Substitutions in a minibinder against PqqD

The target is coenzyme PQQ synthesis protein D (PqqD) from Cyanophyceae.

Target sequence: MISDNSLIVAKKEQVSSALAGEAVILNLESGVYYGLNPVGASIWNLIQKSTSVREIRDAILEEYNVDFDQCDRDVKALLEQLQDQGMIEVQHETAA

Starting binder sequence: SLSEAERKAIKKAVLYLVRGLGIFEEHRNEPAFAVRYTDEELLEELEDFAEYLKEQGAPEEIYNAVMTAIEILRKYLAQ

Folding the sequences together gives this model.
């Protein structure tokens, strides 16, 4: 379950498919291609290194003038979709 | 299986296709949207798109990127 403290990193993808701020993620195993608008592409770029959900949301809020609750829901929804498709790793901060 | 270069070529062509069909505009309020294709359907869409690009006199770079992906997919599907 993805939470604000979850650490997100894209699984190694050696190909960048960004053009004019838009991107495509190809999953040949599932037969699904994700189209990412500029906001989605920004999120994808942020998670090329381990990044917390809070950091992702805060970066998007700063870059775009959007409502906090909508941004929070949209970021988490996108990350859950990417997790379901095996495109990201979700790591939990160790409590100890 | 496909090499890193082949995967890159296919992803680039799919990006051109999705942009060229206006699909990003249809989903402009969505950070991400899923496009489901079988490999055969994707090949057909890229072939139709290449024909469209040629008829419209699109930049050679774009046409060649799409044709490269078509060749890769044809070989992949023939296995």
């Amino acid at each position: 379950m993805i939470s604000d403290n979850s650490l997100i990193v894209a699984k190694k993808e050696q190909v960048s498919s960004a053009l004019a701020g838009e991107a495509v993620i190809l999953n040949l195993e599932s037969g699904v291609y994700y189209g990412l608008n500029p906001v989605g592409a920004s999120i994808w770029n942020l998670i090329q290194k381990s990044t917390s959900v809070r950091e992702i949301r805060d970066a998007i809020l700063e870059e775009y003038n959007v409502d906090f609750d909508q941004c929070d829901r949209d970021v988490k929804a996108l990350l859950e979709q990417l997790q379901d498709q095996g495109m990201i790793e979700v790591q939990h901060e160790t409590a100890a | 299986s496909l090499s890193e270069a082949e995967r890159k070529a296919i992803k680039k062509a799919v990006l051109y296709l999705v942009r060229g069909l206006g699909i990003f505009e249809e989903h402009r309020n969505e950070p991400a949207f899923a496009v489901r294709y079988t490999d055969e359907e994707l090949l057909e869409e890229l072939e139709d798109f290449a024909e469209y690009l040629k008829e419209q006199g699109a930049p050679e770079e774009i046409y060649n990127a799409v044709m490269t992906a078509i060749e890769i997919l044809r070989k992949y599907l023939a296995q």

All structures and binding effects here are computed predictions, and none is measured experimentally.

Q: With the starting binder as the template, what do the substitutions Phe33Trp and Leu42Lys do?

A: Predicted affinity is much lower. Phe33, in the binder's strand, pairs its backbone with target Gly35, while Leu42 in the third helix rests against target Tyr33. The candidate cannot be placed reliably, so its contacts are unknown. The larger ring, or a charge in place of a nonpolar contact, may be responsible.

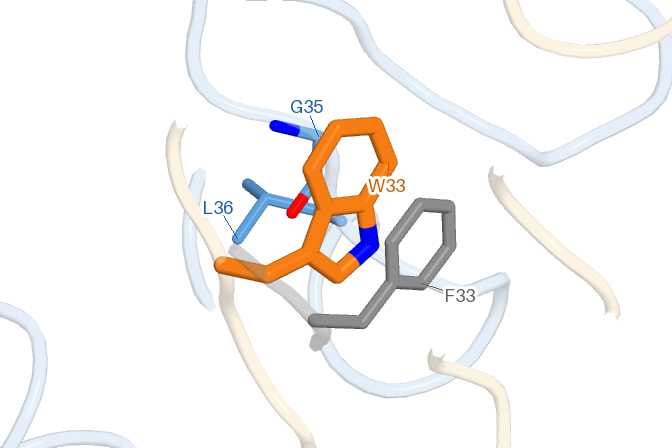
Phe33Trp near target Gly35 and Leu36, with the old side chain in gray, the new one in orange and target residues in blue. Here and below, any dashes link polar atoms that lie close in one sampled model; the text counts only contacts that most of the models share.

Q: What about Glu30Thr with Phe33Leu?

A: This candidate is a poorer predicted binder. In the template, the backbones of loop residue Glu30 and of Phe33 hydrogen-bond to target Asn37 and Gly35, respectively. Threonine and leucine could in principle keep such bonds, and without a dependable model the loss goes unexplained.

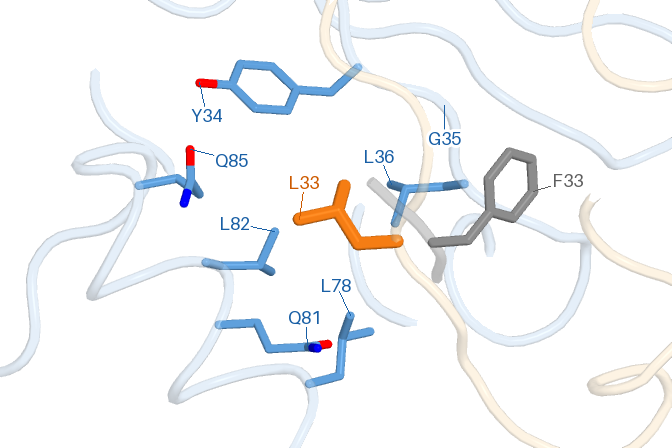
Phe33Leu with target Tyr34, Gly35, Leu36 and Leu78.

Q: How do Leu15Met, Val35Leu and Asp39Phe fare together?

A: They are predicted to impair binding. Leu15 in the first helix lies against target Ala18, Leu19, Ala23 and Val24. Binder Val35 pairs its backbone with target Tyr33, which Asp39 in the third helix only grazes. The new arrangement is uncertain, and no one substitution can be blamed.

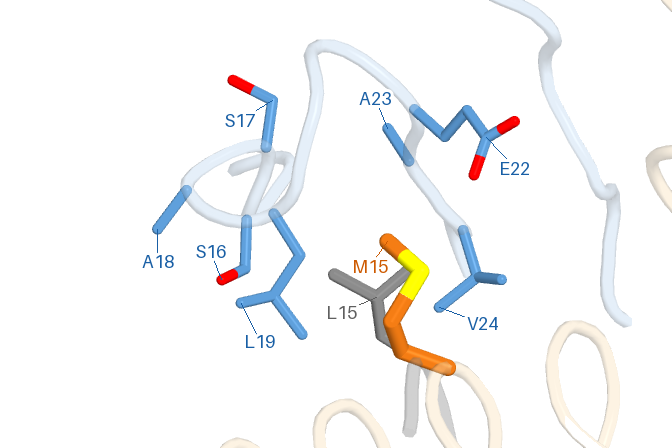
Leu15Met beside target Ala18, Leu19, Ala23 and Val24.

Q: What happens with Leu15His and Pro31Leu?

A: Predicted affinity is much higher, and this candidate becomes the template. His15 keeps the leucine's contacts and adds hydrogen bonds to target Ser17 and Glu22, suggesting that a polar ring suits this partly polar patch. In the binder's loop, Leu31 retains proline's contacts with target Asn37, Val39 and Asp74 and also reaches Gly40 and Leu78, although binder Ala32 loses hold of the latter. Either substitution, or both, could supply the gain.

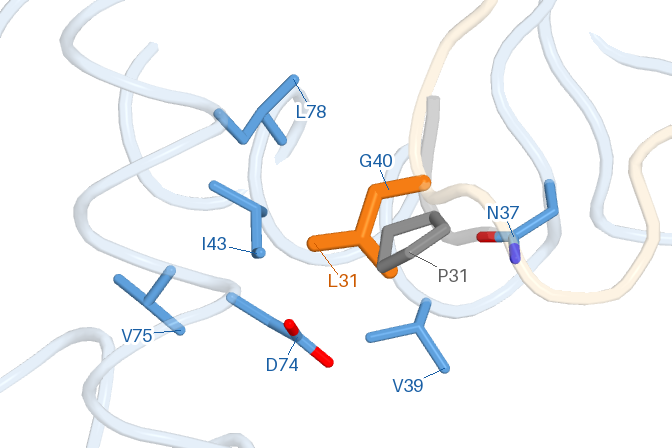
Pro31Leu among target Asn37, Val39, Gly40, Asp74 and Leu78.

Q: What is the effect of Val14Trp with Phe24Val?

A: The result is a far poorer predicted binder. Binder Val14 touches target Tyr33, and Phe24 in the second helix covers target Glu22, Val24, Gly35 and Leu36. No trustworthy complex emerges, but tryptophan may crowd one site while valine underfills the other.

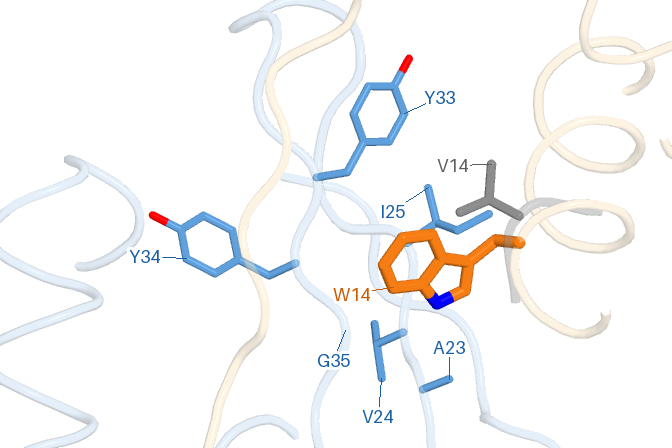
Val14Trp near target Val24, Tyr33 and Gly35.

Q: How does a candidate with Val14Glu, Arg19Phe and Glu30Met compare?

A: Its predicted affinity is far lower. It puts an acid where Val14 meets target Tyr33, removes the charge behind Arg19's salt bridge to target Glu22, and alters the loop beside target Asn37. The first two look chemically costly, though the candidate's position on the target is unresolved.

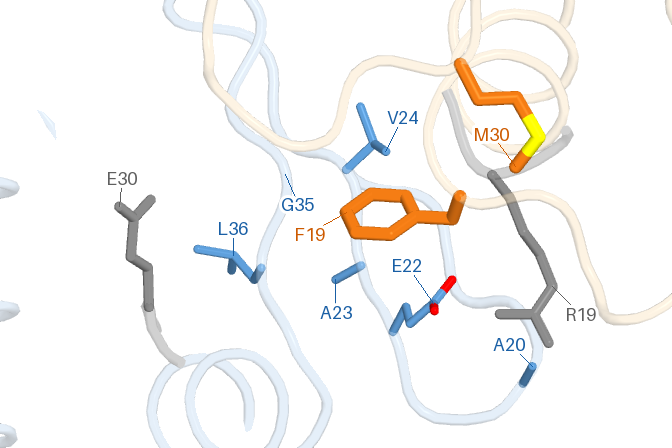
Arg19Phe and Glu30Met laid onto the template's pose, with target Ala20, Glu22 and Leu36.

Q: What follows from Lys11Arg, Val14Leu and Phe33Ile?

A: The combination is predicted to impair binding greatly. Lys11 in the first helix hydrogen-bonds to the backbone of target Val15 and lies across Ser16, Val24, Ile25, Leu26 and Tyr33; arginine keeps only Ser16 and Val24. The binder shifts, with Leu14 adding target Val24 and Ile33 pairing with target Asn37 instead of Gly35. His15 also loses its bond to target Glu22. The losses along the helix may outweigh the additions.

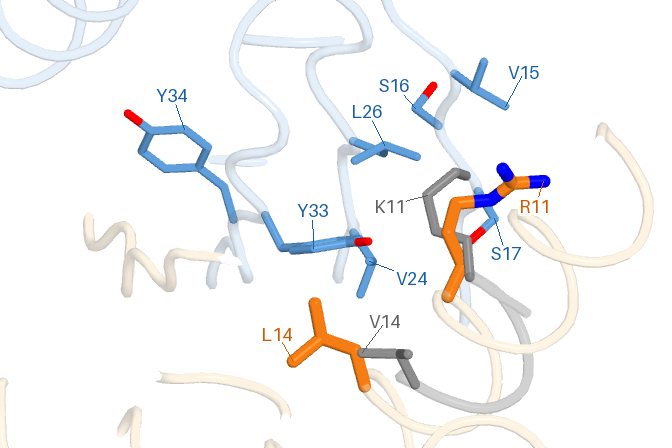
Lys11Arg and Val14Leu with target Val15, Ser16, Val24 and Tyr33.

Q: What does Glu30Trp do alone?

A: It makes a much poorer predicted binder, with no well-defined placement. Glu30 contacts target Asn37 only through its backbone, so the contacts do not explain this. Perhaps a bulky aromatic group disturbs the loop.

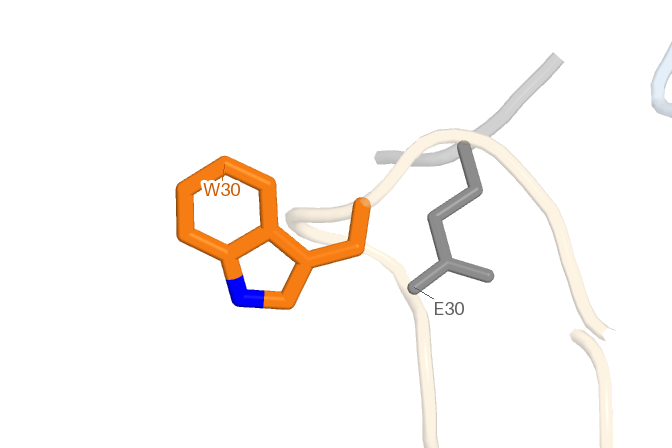
Glu30Trp laid onto the template's pose, with no target residue close enough to draw.

Q: What about Lys11His with Phe24Arg?

A: Predicted affinity is lower. In a shifted complex, His11 hydrogen-bonds to target Ser17 and touches Val24, but gives up the rest of lysine's broad contact. Arg24 finds no lasting partner, whereas phenylalanine covers the patch around target Gly35 and Leu36. Reduced packing at both positions is a plausible cause.

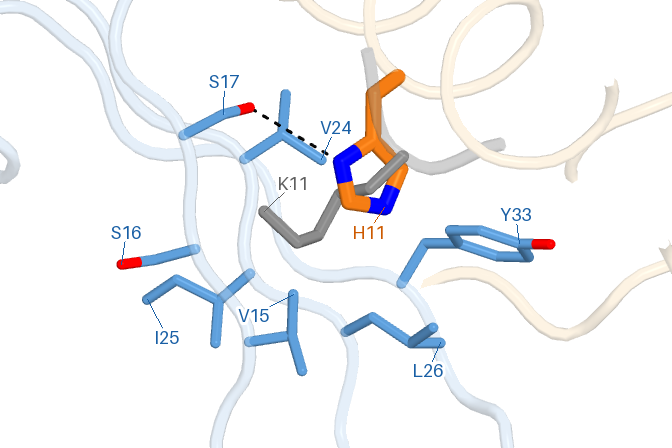
Lys11His beside target Val15, Ser17, Val24 and Tyr33.

Q: How does Ala34Ile fare on its own?

A: It is predicted to improve binding and is carried into the template. Alanine at this strand position reaches only target Tyr34, while isoleucine extends to Leu36, Leu78 and Gln81 as well. The branched side chain probably fills a largely nonpolar hollow between the target's strand and helix. The binder also moves, and Val14 trades target Tyr33 for Val24 while His15 loses its hydrogen bond to target Glu22.

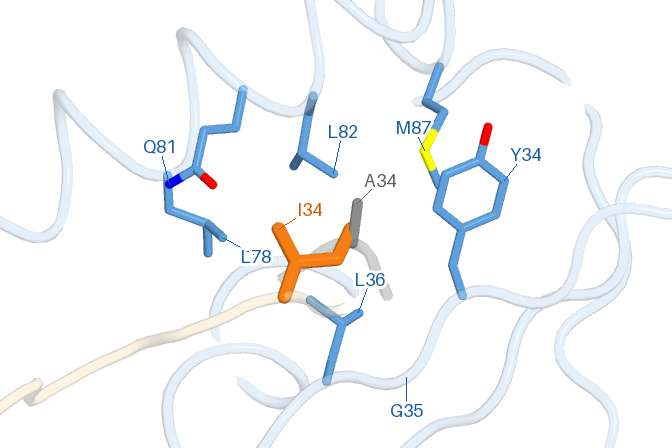
Ala34Ile, with the old binder laid onto the new pose, among target Tyr34, Leu36, Leu78 and Gln81.

Q: What do Ile10Gln and Val14Asn do?

A: Together they give much lower predicted affinity. In the template's first helix, Ile10 sits against target Tyr33 and Val14 against target Val24. The candidate has no reliable docking arrangement, but burying amides against these hydrophobic surfaces would likely be unfavorable.

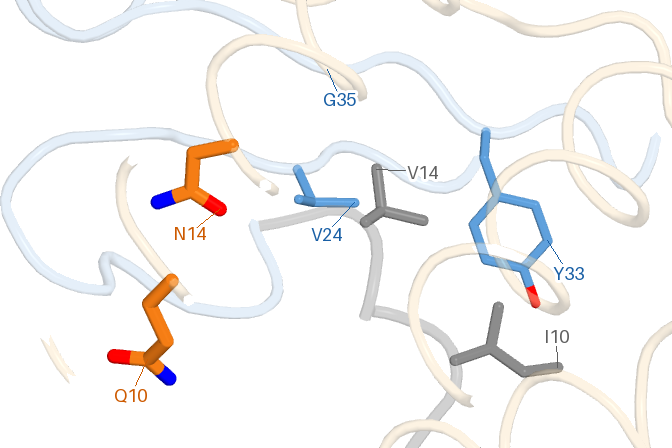
Val14Asn and Ile10Gln laid onto the template's pose, near target Val24, Tyr33 and Gly35.

Q: What comes of Val18Met, Leu31Val and Ile34Thr?

A: This is a far poorer predicted binder. Met18 in the first helix keeps target Gly35 but exchanges Glu22 for Leu36. Val31 preserves leucine's contacts and adds target Gln70. Thr34 hydrogen-bonds to the backbone of target Gly35 and still meets Leu78, but no longer packs against Tyr34, Leu36 or Gln81. That emptier hollow is a likely contributor, though this candidate does not isolate it.

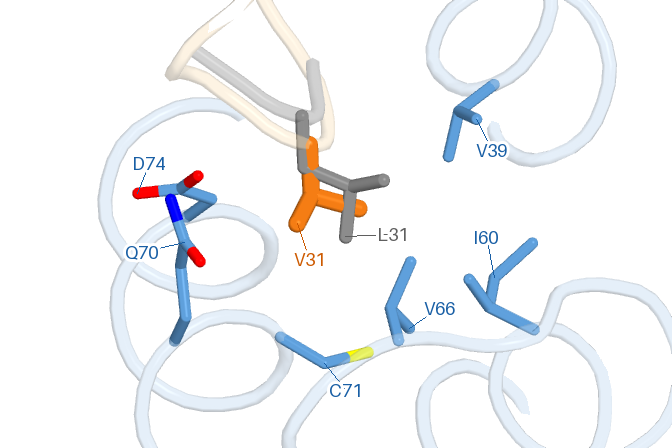
Leu31Val with target Val39, Val66, Gln70, Cys71 and Asp74.

Q: How do Ala32Met and Arg36Lys affect the design?

A: They are predicted to impair binding severely. Loop residue Ala32 touches target Val39, whereas Met32, in a shifted binder, reaches target Tyr34, Leu36, Leu78, Gln81 and Leu82. It may compete with binder Ile34 for that space. In the strand, Lys36 merely brushes target Val32, losing arginine's contact with target Tyr34 and its hydrogen bond to Gln85. Binder Leu31 also loses its backbone bond to target Asn37.

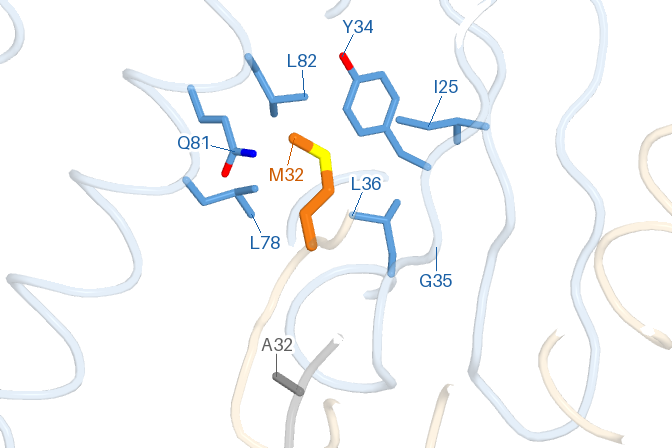
Ala32Met, with the old binder laid onto the new pose, near target Tyr34, Leu36, Leu78 and Leu82.

Q: What happens with Lys11Arg, Asn29Asp and Asp39His?

A: The candidate is a much better predicted binder, and all three substitutions enter the template. Arg11 gives up target Leu26, keeps Ser16, Val24 and Tyr33, and hydrogen-bonds to Ser17. Where Asp39 only skims target Gly31 and Tyr33, His39 settles against both and bonds to the Gly31 backbone. Loop position 29 stays at the fringe of target Gln70. The contacts point to His39 and Arg11, but neither is tested alone, and Lys11Arg also appears in an earlier, much poorer candidate.

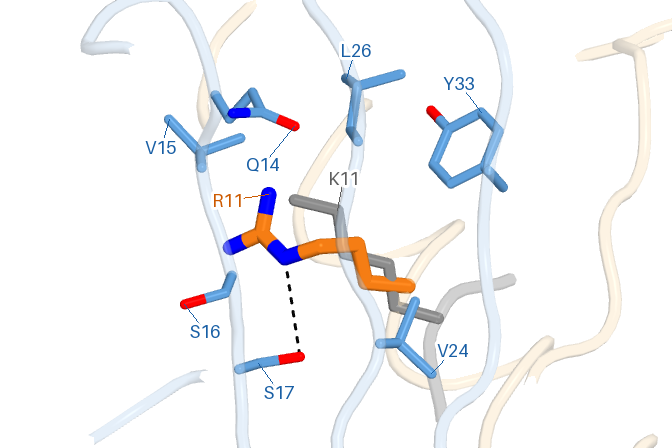
Lys11Arg beside target Ser16, Ser17, Val24 and Tyr33.

Q: What is the effect of Val14Ala, Arg19Lys and Leu42Val?

A: Predicted affinity is far lower. Val14 contacts target Val24 and Tyr33, but alanine scarcely reaches the former. Lys19 leans on target Leu19 and lacks arginine's salt bridge to Glu22, while Val42 keeps the contact with target Tyr33. Binder Arg11 loses its packing too, so a looser first helix may outweigh the contacts gained elsewhere.

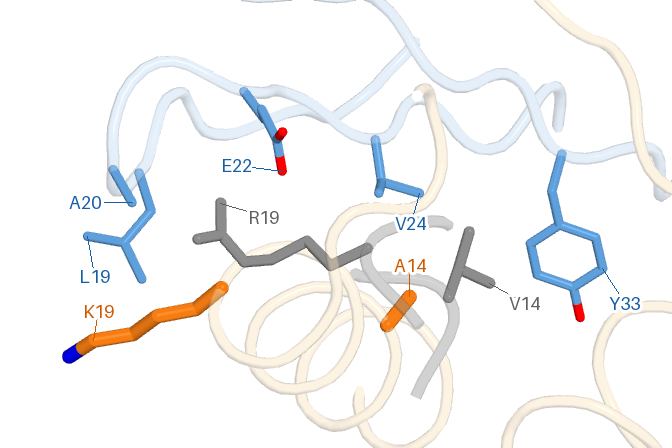
Val14Ala and Arg19Lys with target Leu19, Glu22, Val24 and Tyr33.

Q: What does Ile34Ser do alone?

A: It is predicted to impair binding sharply. Serine hydrogen-bonds to target Gln81 but abandons isoleucine's packing against target Tyr34, Leu36 and Leu78. Taken with the alanine and threonine variants, this suggests that nonpolar bulk matters more here than a hydrogen bond.

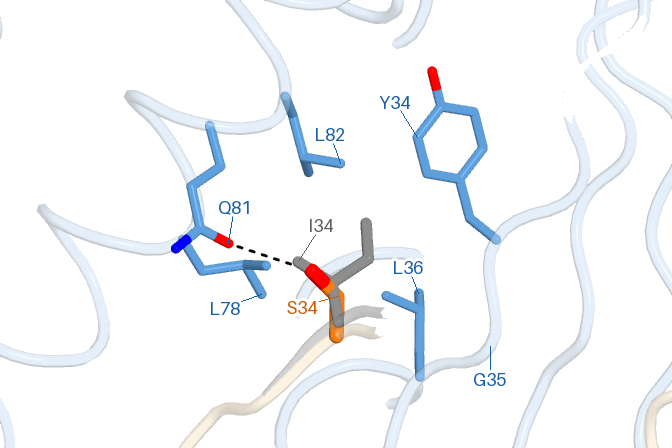
Ile34Ser among target Tyr34, Leu36, Leu78 and Gln81.

The best design overall carries Lys11Arg, Leu15His, Asn29Asp, Pro31Leu, Ala34Ile and Asp39His. Its interface is modelled with confidence, and its predicted affinity is much higher than the starting binder's.

Final binder sequence: SLSEAERKAIRKAVHYLVRGLGIFEEHRDELAFIVRYTHEELLEELEDFAEYLKEQGAPEEIYNAVMTAIEILRKYLAQ

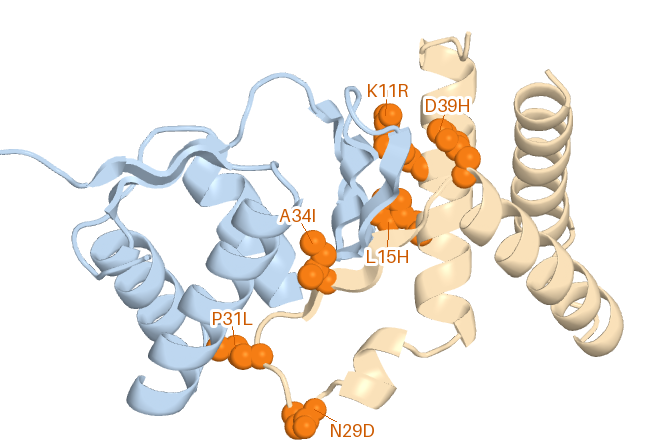
The whole final complex, with the target in pale blue, the binder in pale orange and side chains that differ from the start as orange spheres.

Against PqqD, the predictions favor a binder strand whose backbone pairs with target Tyr33, Gly35 and Asn37. The clearest side-chain preference is at binder position 34, for a branched hydrophobic residue such as isoleucine that reaches target Leu36 and Leu78.

Other preferences rest on combined substitutions and are less certain. On the binder's first helix, the models favor nonpolar Ile10 and Val14 over target Val24 and Tyr33, side chains at 11 and 15 that both pack and hydrogen-bond near target Ser17, and Arg19 opposite target Glu22. Elsewhere they favor aromatic Phe24 over target Gly35, hydrophobic Leu31 by target Val39, Arg36 reaching target Gln85 and His39 against target Gly31.

The predictions argue against small or polar residues at binder position 34 and tryptophan at 30. More tentatively, they discourage replacing binder Val14, Arg19, Phe24 or Phe33, or enlarging Ala32 toward the space that Ile34 already fills.